# Designing a minibinder against archaeal Spt5

The target is the archaeal transcription elongation factor Spt5.

Target sequence: MIFSYRVTSGQEHIVLDMLVNKIKKAPEGISAVFLFPDVKGYIFVEVLDLATARKLSQGIPHVKGVLPKDVNIEEIVSMAEARAQVITVAKGDQVEFTSGPFKGERAKVIRVDETKDTITIELTEVAVPVPITTKSNTVKLIRRADEA

Starting binder: QNRLRLRVVIVGNFAPPLLKLLSSEGVEDDAEDFGNGVEFDVEFDDVEDLREFLREFRAFVEAERNGEGSDKRVFPRPRKFASLLLRILRRRRQ

Backbone model:
Amino acid sequence: MIFSYRVTSGQEHIVLDMLVNKIKKAPEGISAVFLFPDVKGYIFVEVLDLATARKLSQGIPHVKGVLPKDVNIEEIVSMAEARAQVITVAKGDQVEFTSGPFKGERAKVIRVDETKDTITIELTEVAVPVPITTKSNTVKLIRRADEA
Amino acid sequence: QNRLRLRVVIVGNFAPPLLKLLSSEGVEDDAEDFGNGVEFDVEFDDVEDLREFLREFRAFVEAERNGEGSDKRVFPRPRKFASLLLRILRRRRQ
């Protein structure tokens, strides 16, 4: 079974190291720990059951929670694929559609839903802005809202 | 343009045979041994390669838990996963 830990963004390596050290002492029921460096805020574990996943996370800082769902391979792949769209786009970012009926249209991101791999956007070149919810992989980043 | 990157730590009965295979094929520098586990980084050109990797890894874990890998002396020989892993690690060195 594969479970996901929600972790503090930027602390994934520290948490991974702590998990590995804990597994060295008590490896029962655990086969793997993995993460995508480009997917912030999540670490995955392959374990026997949810109880094993919860016990492993106990006492480890920066772990915000354990999602109580056995994550299938297609969900993991979707999270990894959506990372370039979701993690690089945030509320206020300007994006452009790369596929679908709006291909080539520019839009502003008004909401990101990482659990559904979707974003809600508003087209910027229309007289009446209409919110559109689409999959994260249908757009590309044009400009960040957080201009430095 | 954006390659998919994965950091994996494999523990238990899979680690020693996997390390032996990686060493014999000259890619041991891409994996770190820490006793009862092995850590490595892999990259995928697309999601299909990632999906295949995860599917083959799950098959390894199922075989181990069904008793085929209960003995630490022998890596269960799902040659498909081992061949896939070697191909991915060697491609990264290119």

However plausible they seem, the structures and binding effects described here are computed predictions, not measurements.

## Trial 1

With Leu6→Pro, Ile10→Thr, Val47→Ala and Leu54→Ser, the binder is predicted to grip far worse than the starting design. No reliable pose emerges. Leu6, in the first strand, had rested on target Phe34 and Phe36, and Leu54, in the second helix, on target Ile73 and Ile76. Proline may disrupt the strand and serine gives up hydrophobic surface, but the four effects cannot be separated.

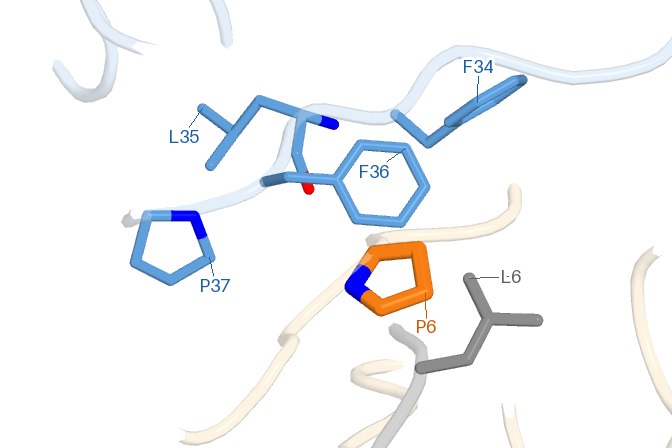
Leu6→Pro near target Phe34 and Phe36, with the old side chain gray, the new one orange and target residues blue. Throughout, dashed lines are the polar contacts of just the one model drawn; only those that persist from model to model count as bonds in the text.

## Trial 2

The mutant carrying Phe34→Met, Leu50→Ala, Leu54→Arg and Val61→Thr is predicted to lose much of its affinity. Again the pose is uncertain. Leu50 had lain against target Phe36 and Val77, so shrinking it while putting a charge at 54 plausibly spoils the helix's hydrophobic face.

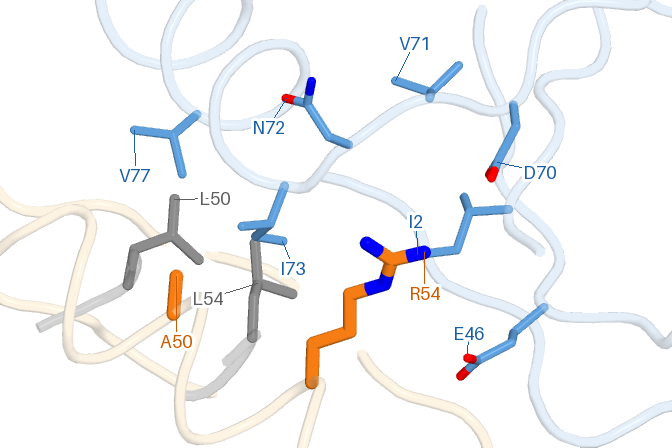
Leu54→Arg and Leu50→Ala near target Ile2, Ile73 and Val77.

## Trial 3

Introducing Leu4→Ala, Arg7→Asn, Arg58→Gln and Arg65→Lys is expected to lower binding sharply. All four original side chains touched the target: Arg7, for instance, lay along target Leu16 and Leu35, and Arg65 formed a salt bridge with target Glu46. Shorter replacements may not reach, though without a dependable pose this is conjecture.

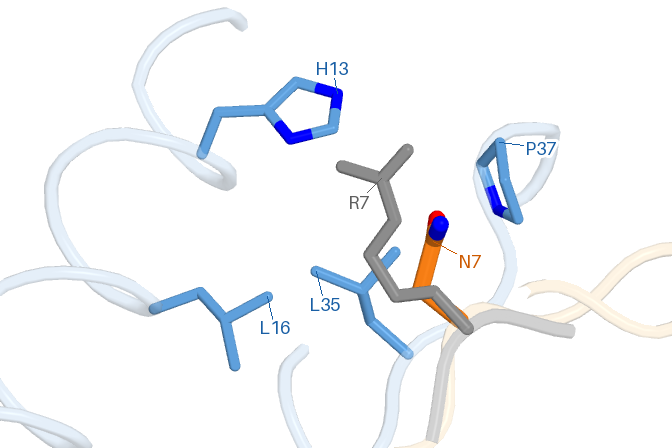
Arg7→Asn, laid onto the earlier pose, near target His13, Leu16 and Leu35.

## Trial 4

With Gln1→Ser, Asn2→Pro, Arg7→Lys and Val47→Ala, the modelled grip improves, and this becomes the running best. Pro2 finds target Ala84, where asparagine had no stable contact. Lys7, still long and partly aliphatic, keeps arginine's packing and the backbone hydrogen bond to target Leu35, and adds target His13. Ala47 gives up target Val77 but retains Glu81. The new packing may explain the gain, though no substitution is tested alone.

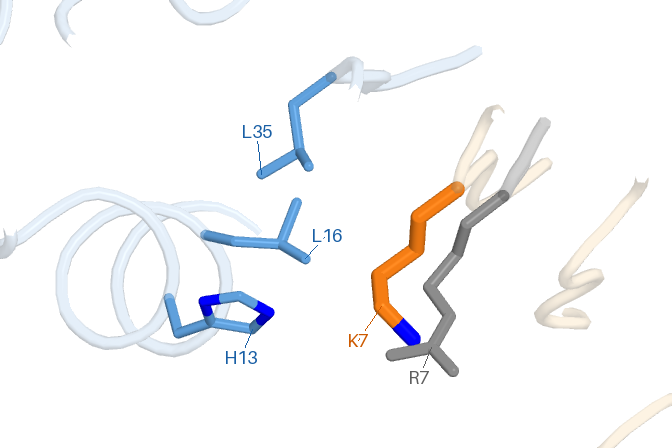
Arg7→Lys beside target His13, Leu16 and Leu35.

## Trial 5

Leu4→Asn, Leu50→Val, Arg51→Gly and Phe57→Trp are classed by prediction as strongly affinity-reducing. Trp57 gains a hydrogen bond to target Glu46, but Asn4 leaves target Ala80, Val50 trades target Phe36 and Val77 for Ala80, and Gly51 only grazes Val77. The lost packing, perhaps with a helix loosened by glycine, seems to outweigh the new bond.

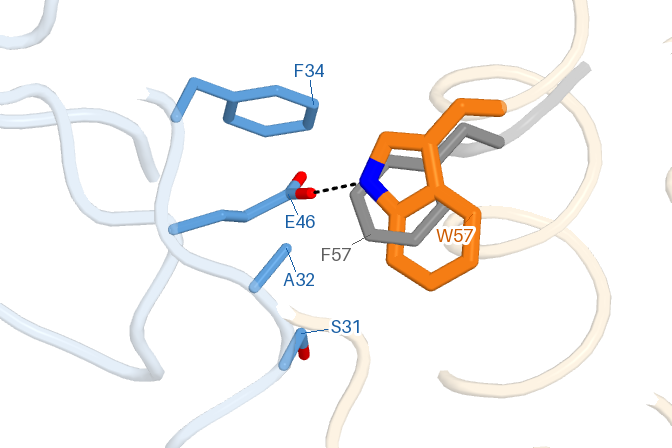
Phe57→Trp near target Ala32, Phe34 and Glu46.

## Trial 6

Introducing Leu4→Ile, Val8→Ala, Pro17→Arg and Arg58→Gln should, by prediction, leave binding intact, and the running best stands. Ile4 swaps target Ala80 for Phe36, remaining in hydrophobic company. Ala8 only brushes target Phe34, Gln58 still meets target Ile73, and position 17 stays clear of the interface.

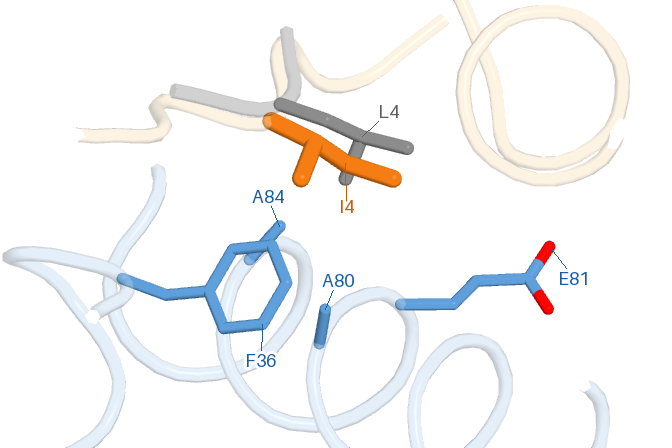
Leu4→Ile near target Phe36, Ala80 and Glu81.

## Trial 7

With Leu4→Asp, Phe14→Ser, Phe34→Asn and Arg58→Leu, the computed grip is worse. Leu58 adds target Ile2, but Asp4 puts a negative charge near target Glu81. Binder position 14 also lets go of target Ser31, and position 34 of target Val20 and Lys24. Repulsion and the loss of two aromatic contacts are both plausible causes.

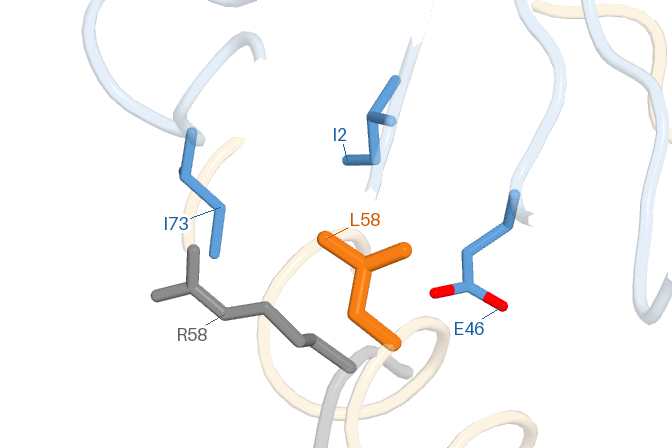
Arg58→Leu near target Ile2, Glu46 and Ile73.

## Trial 8

The Leu6→Ala, Glu43→Leu and Lys80→Arg mutant is predicted to gain affinity and becomes the running best. Ala6 keeps target Phe36 while releasing Phe34. Leu43, in the third strand, packs against target Glu114 and Thr115, where glutamate had no lasting contact and might have been repelled. Binder Arg5 now hydrogen-bonds to the backbone of target Gln85 and Glu114 and touches Asp117. Arg80 stays off the target. The wider interface probably helps, but the credit cannot be divided.

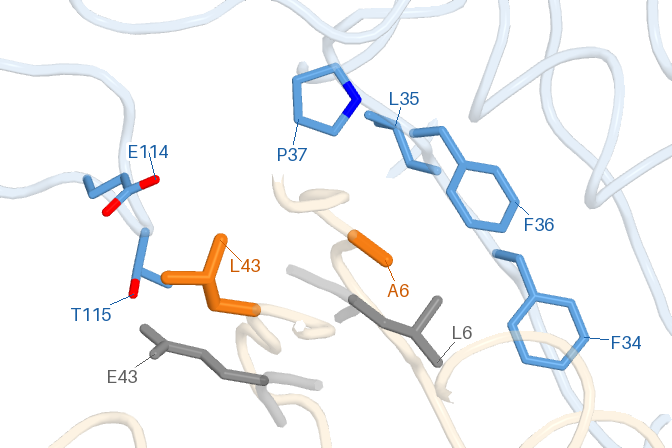
Leu6→Ala and Glu43→Leu near target Phe34, Phe36, Glu114 and Thr115.

## Trial 9

Introducing Leu4→Ile, Asn13→Asp and Arg58→Gln is expected to leave binding much as it is, so nothing is carried forward. Ile4 touches target Phe36 and Glu81 as well as Ala80, Gln58 holds target Ile73, and Asp13 makes no steady contact. Extra contacts evidently need not improve the prediction.

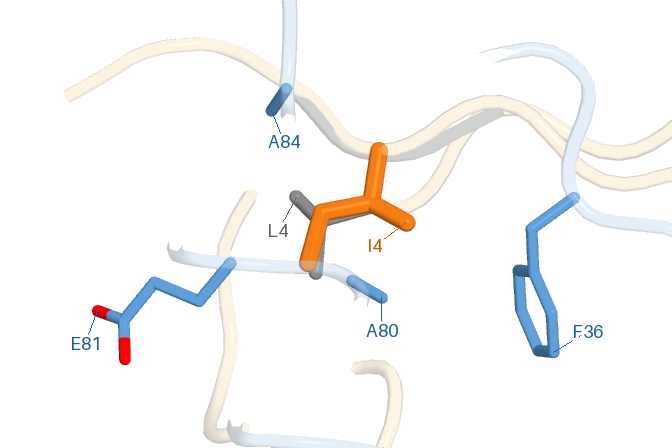
Leu4→Ile among target Phe36, Ala80 and Glu81.

## Trial 10

With Lys7→Arg, Val9→Ala, Leu54→Met and Arg55→Tyr, the predicted grip is about the same, and the running best stays. Arg7 and Ala9 lose some packing but keep their backbone hydrogen bonds to target Leu35 and Val33. Met54 still covers target Phe34 and Ile73, while Tyr55 replaces a salt bridge to target Glu74 with a hydrogen bond. Preserved strand pairing and a hydrophobic residue at 54 may explain the tolerance.

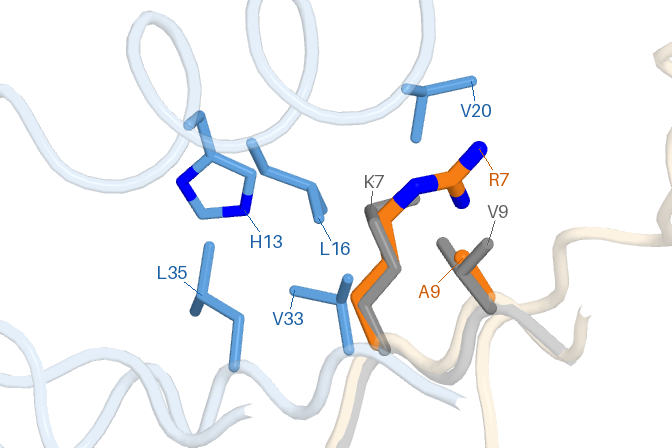
Lys7→Arg and Val9→Ala near target Leu16, Val20, Val33 and Leu35.

## Trial 11

Asn36→Trp, Leu54→Lys and Arg92→Asp make a mutant with far lower computed affinity. The pose shifts. Trp36 packs on target Ile23 and Lys24 but loses asparagine's hydrogen bonds to their backbone. Lys54 leaves target Phe34 and Ile76 and reaches the backbone of Val71, while Asp92 loses target Thr115. As with serine and arginine, a polar residue at 54 seems poorly suited to this hydrophobic patch.

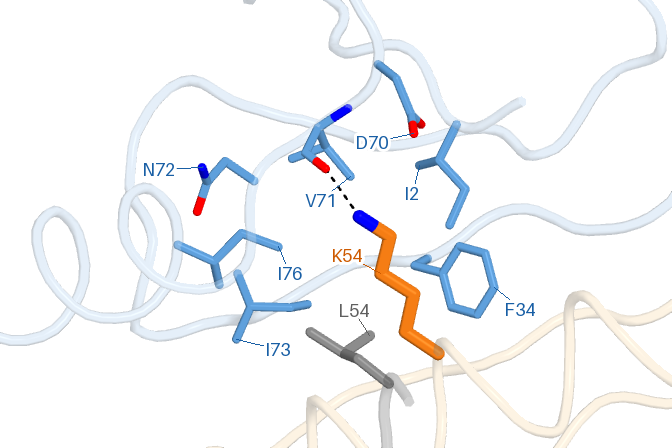
Leu54→Lys near target Phe34, Val71, Ile73 and Ile76.

## Trial 12

Introducing Arg3→Leu, Ala47→Val and Arg65→His is predicted to lower binding greatly. Leu3 cannot keep the salt bridge to target Glu114, and His65 loses target Ser31, Glu46 and Leu48. Binder Arg58 picks up Glu46, but Arg5 loses its backbone partners. Val47 touches target Glu81 just as alanine did, so the missing arginines are the likelier cause.

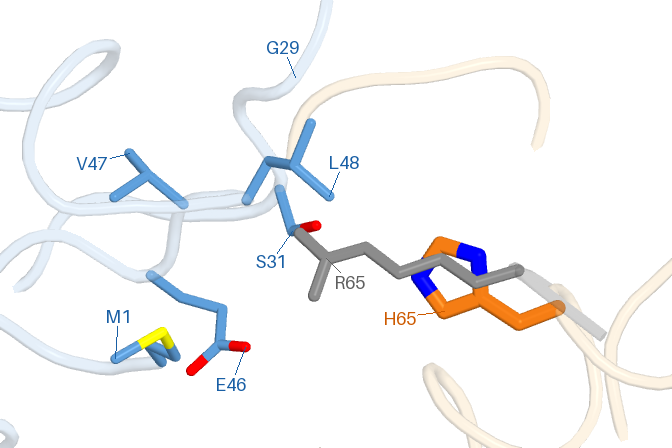
Arg65→His near target Ser31, Glu46 and Leu48.

## Trial 13

With Leu4→His, Leu50→Ile and Arg92→His, the modelled grip is worse. His4 and Ile50 keep their predecessors' partners, while His92 leaves target Thr115. Binder Arg3 and Arg5 also lose their salt bridges to target Glu114 and Asp38, an indirect change that the local contacts do not explain.

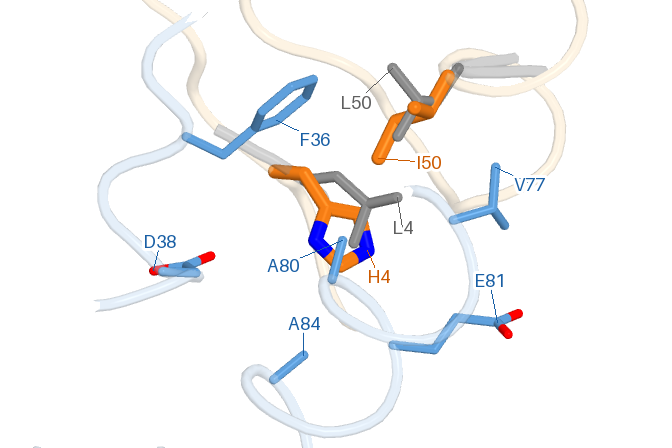
Leu50→Ile and Leu4→His near target Phe36, Val77 and Ala80.

## Trial 14

The mutant with Val8→Ala, Ser23→Arg, Asn36→Phe and Arg58→Gln is predicted to be weaker. Ala8 and Gln58 were tolerated in trial 6, and Arg23 stays off the target, so suspicion falls on Phe36 in the binder's loop. Like tryptophan, it touches target Ile23 and Lys24 without asparagine's hydrogen bonds to their backbone.

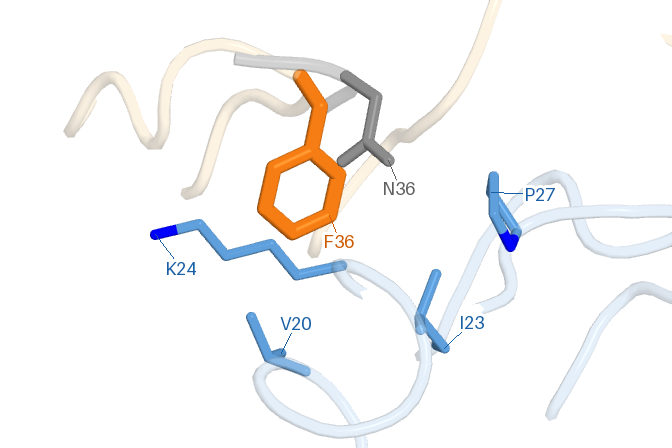
Asn36→Phe beside target Ile23, Lys24 and Pro27.

## Trial 15

Introducing Ala6→Gln, Glu39→Lys, Ala47→Leu and Arg51→Ala is expected to weaken binding severely. Lys39 removes a like-charge pairing with target Asp17, and Leu47 reaches target Val77, but the pose moves. Gln6 leaves target Phe36, and Ala51 loses the salt bridge to target Glu74. Added bulk at 6 and 47 may push the binder out of place.

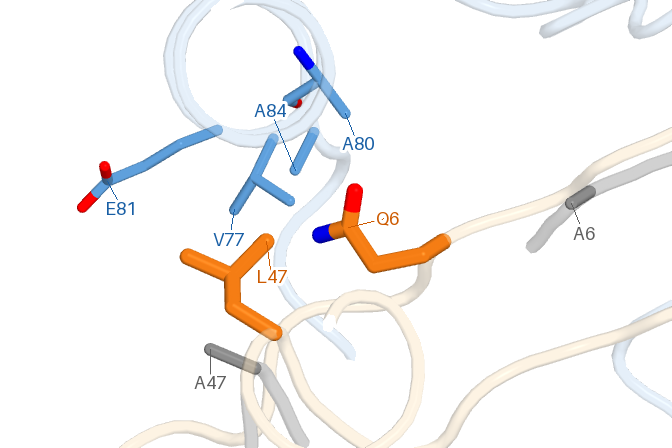
Ala6→Gln and Ala47→Leu near target Val77, Ala80, Glu81 and Ala84, with the old binder laid onto the new pose.

## Trial 16

With Leu50→Phe, Phe57→Met and Arg58→Met, the predicted grip is worse. Phe50 and Met58 both touch more of the target, but Met57 keeps only target Phe34, losing Ser31, Ala32 and Glu46. Binder Val8 also slips off target Phe34. Crowding at 50 or the missing ring at 57 could be responsible.

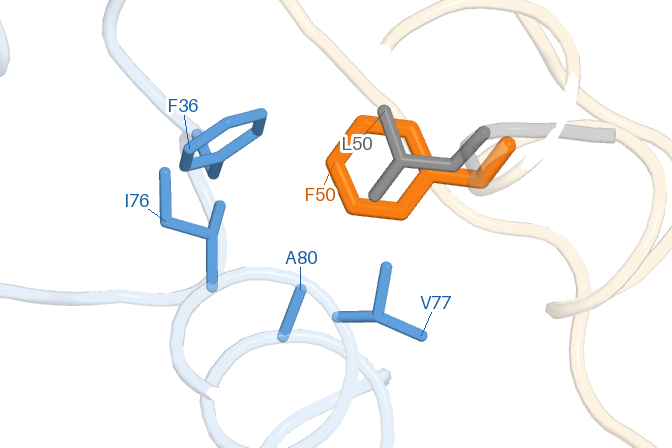
Leu50→Phe among target Phe36, Ile76, Val77 and Ala80.

## The best design and what Spt5 favors

The best design comes from trial 8 and is predicted to bind better than the start, with a confidently modelled interface. It carries Gln1→Ser, Asn2→Pro, Leu6→Ala, Arg7→Lys, Glu43→Leu, Val47→Ala and Lys80→Arg.

Final sequence: SPRLRAKVVIVGNFAPPLLKLLSSEGVEDDAEDFGNGVEFDVLFDDAEDLREFLREFRAFVEAERNGEGSDKRVFPRPRRFASLLLRILRRRRQ

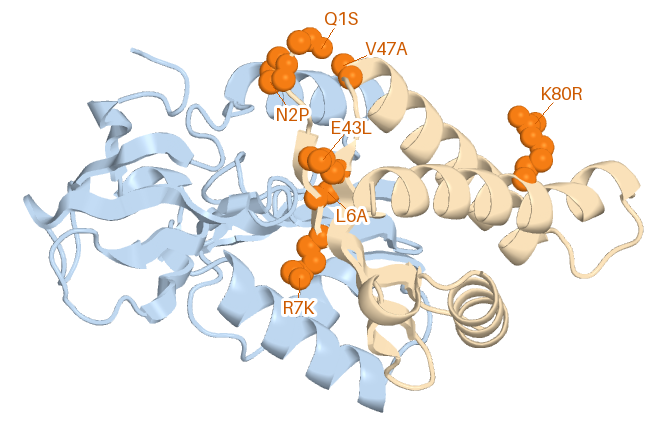
The final complex, with the target pale blue, the binder pale orange and side chains that differ from the start as orange spheres.

Because substitutions always came in groups, each preference is an inference. The predictions favor a binder strand that pairs through positions 7, 9 and 11 with target Leu35, Val33 and Ser31, with lysine or arginine at 7 and leucine or isoleucine at 4. Beside it, the second helix should cover target Phe34, Phe36, Ile73, Ile76 and Val77, using leucine at 50, leucine or methionine at 54 and phenylalanine at 57. Alanine fits at 6 and 47, while 58 accepts glutamine as well as arginine.

Around this core, the predictions favor arginines at 3, 5, 51 and 65, facing target Glu114, Asp38 and Asp117, Glu74, and Glu46 respectively. Binder Phe34 and Asn36 hold the target helix around Lys24, and Leu43 and Arg92 reach target Thr115. They disfavor proline in the pairing strand, polar residues at 4 or 54, aromatic rings at 36, and removing the arginines that anchor the rim.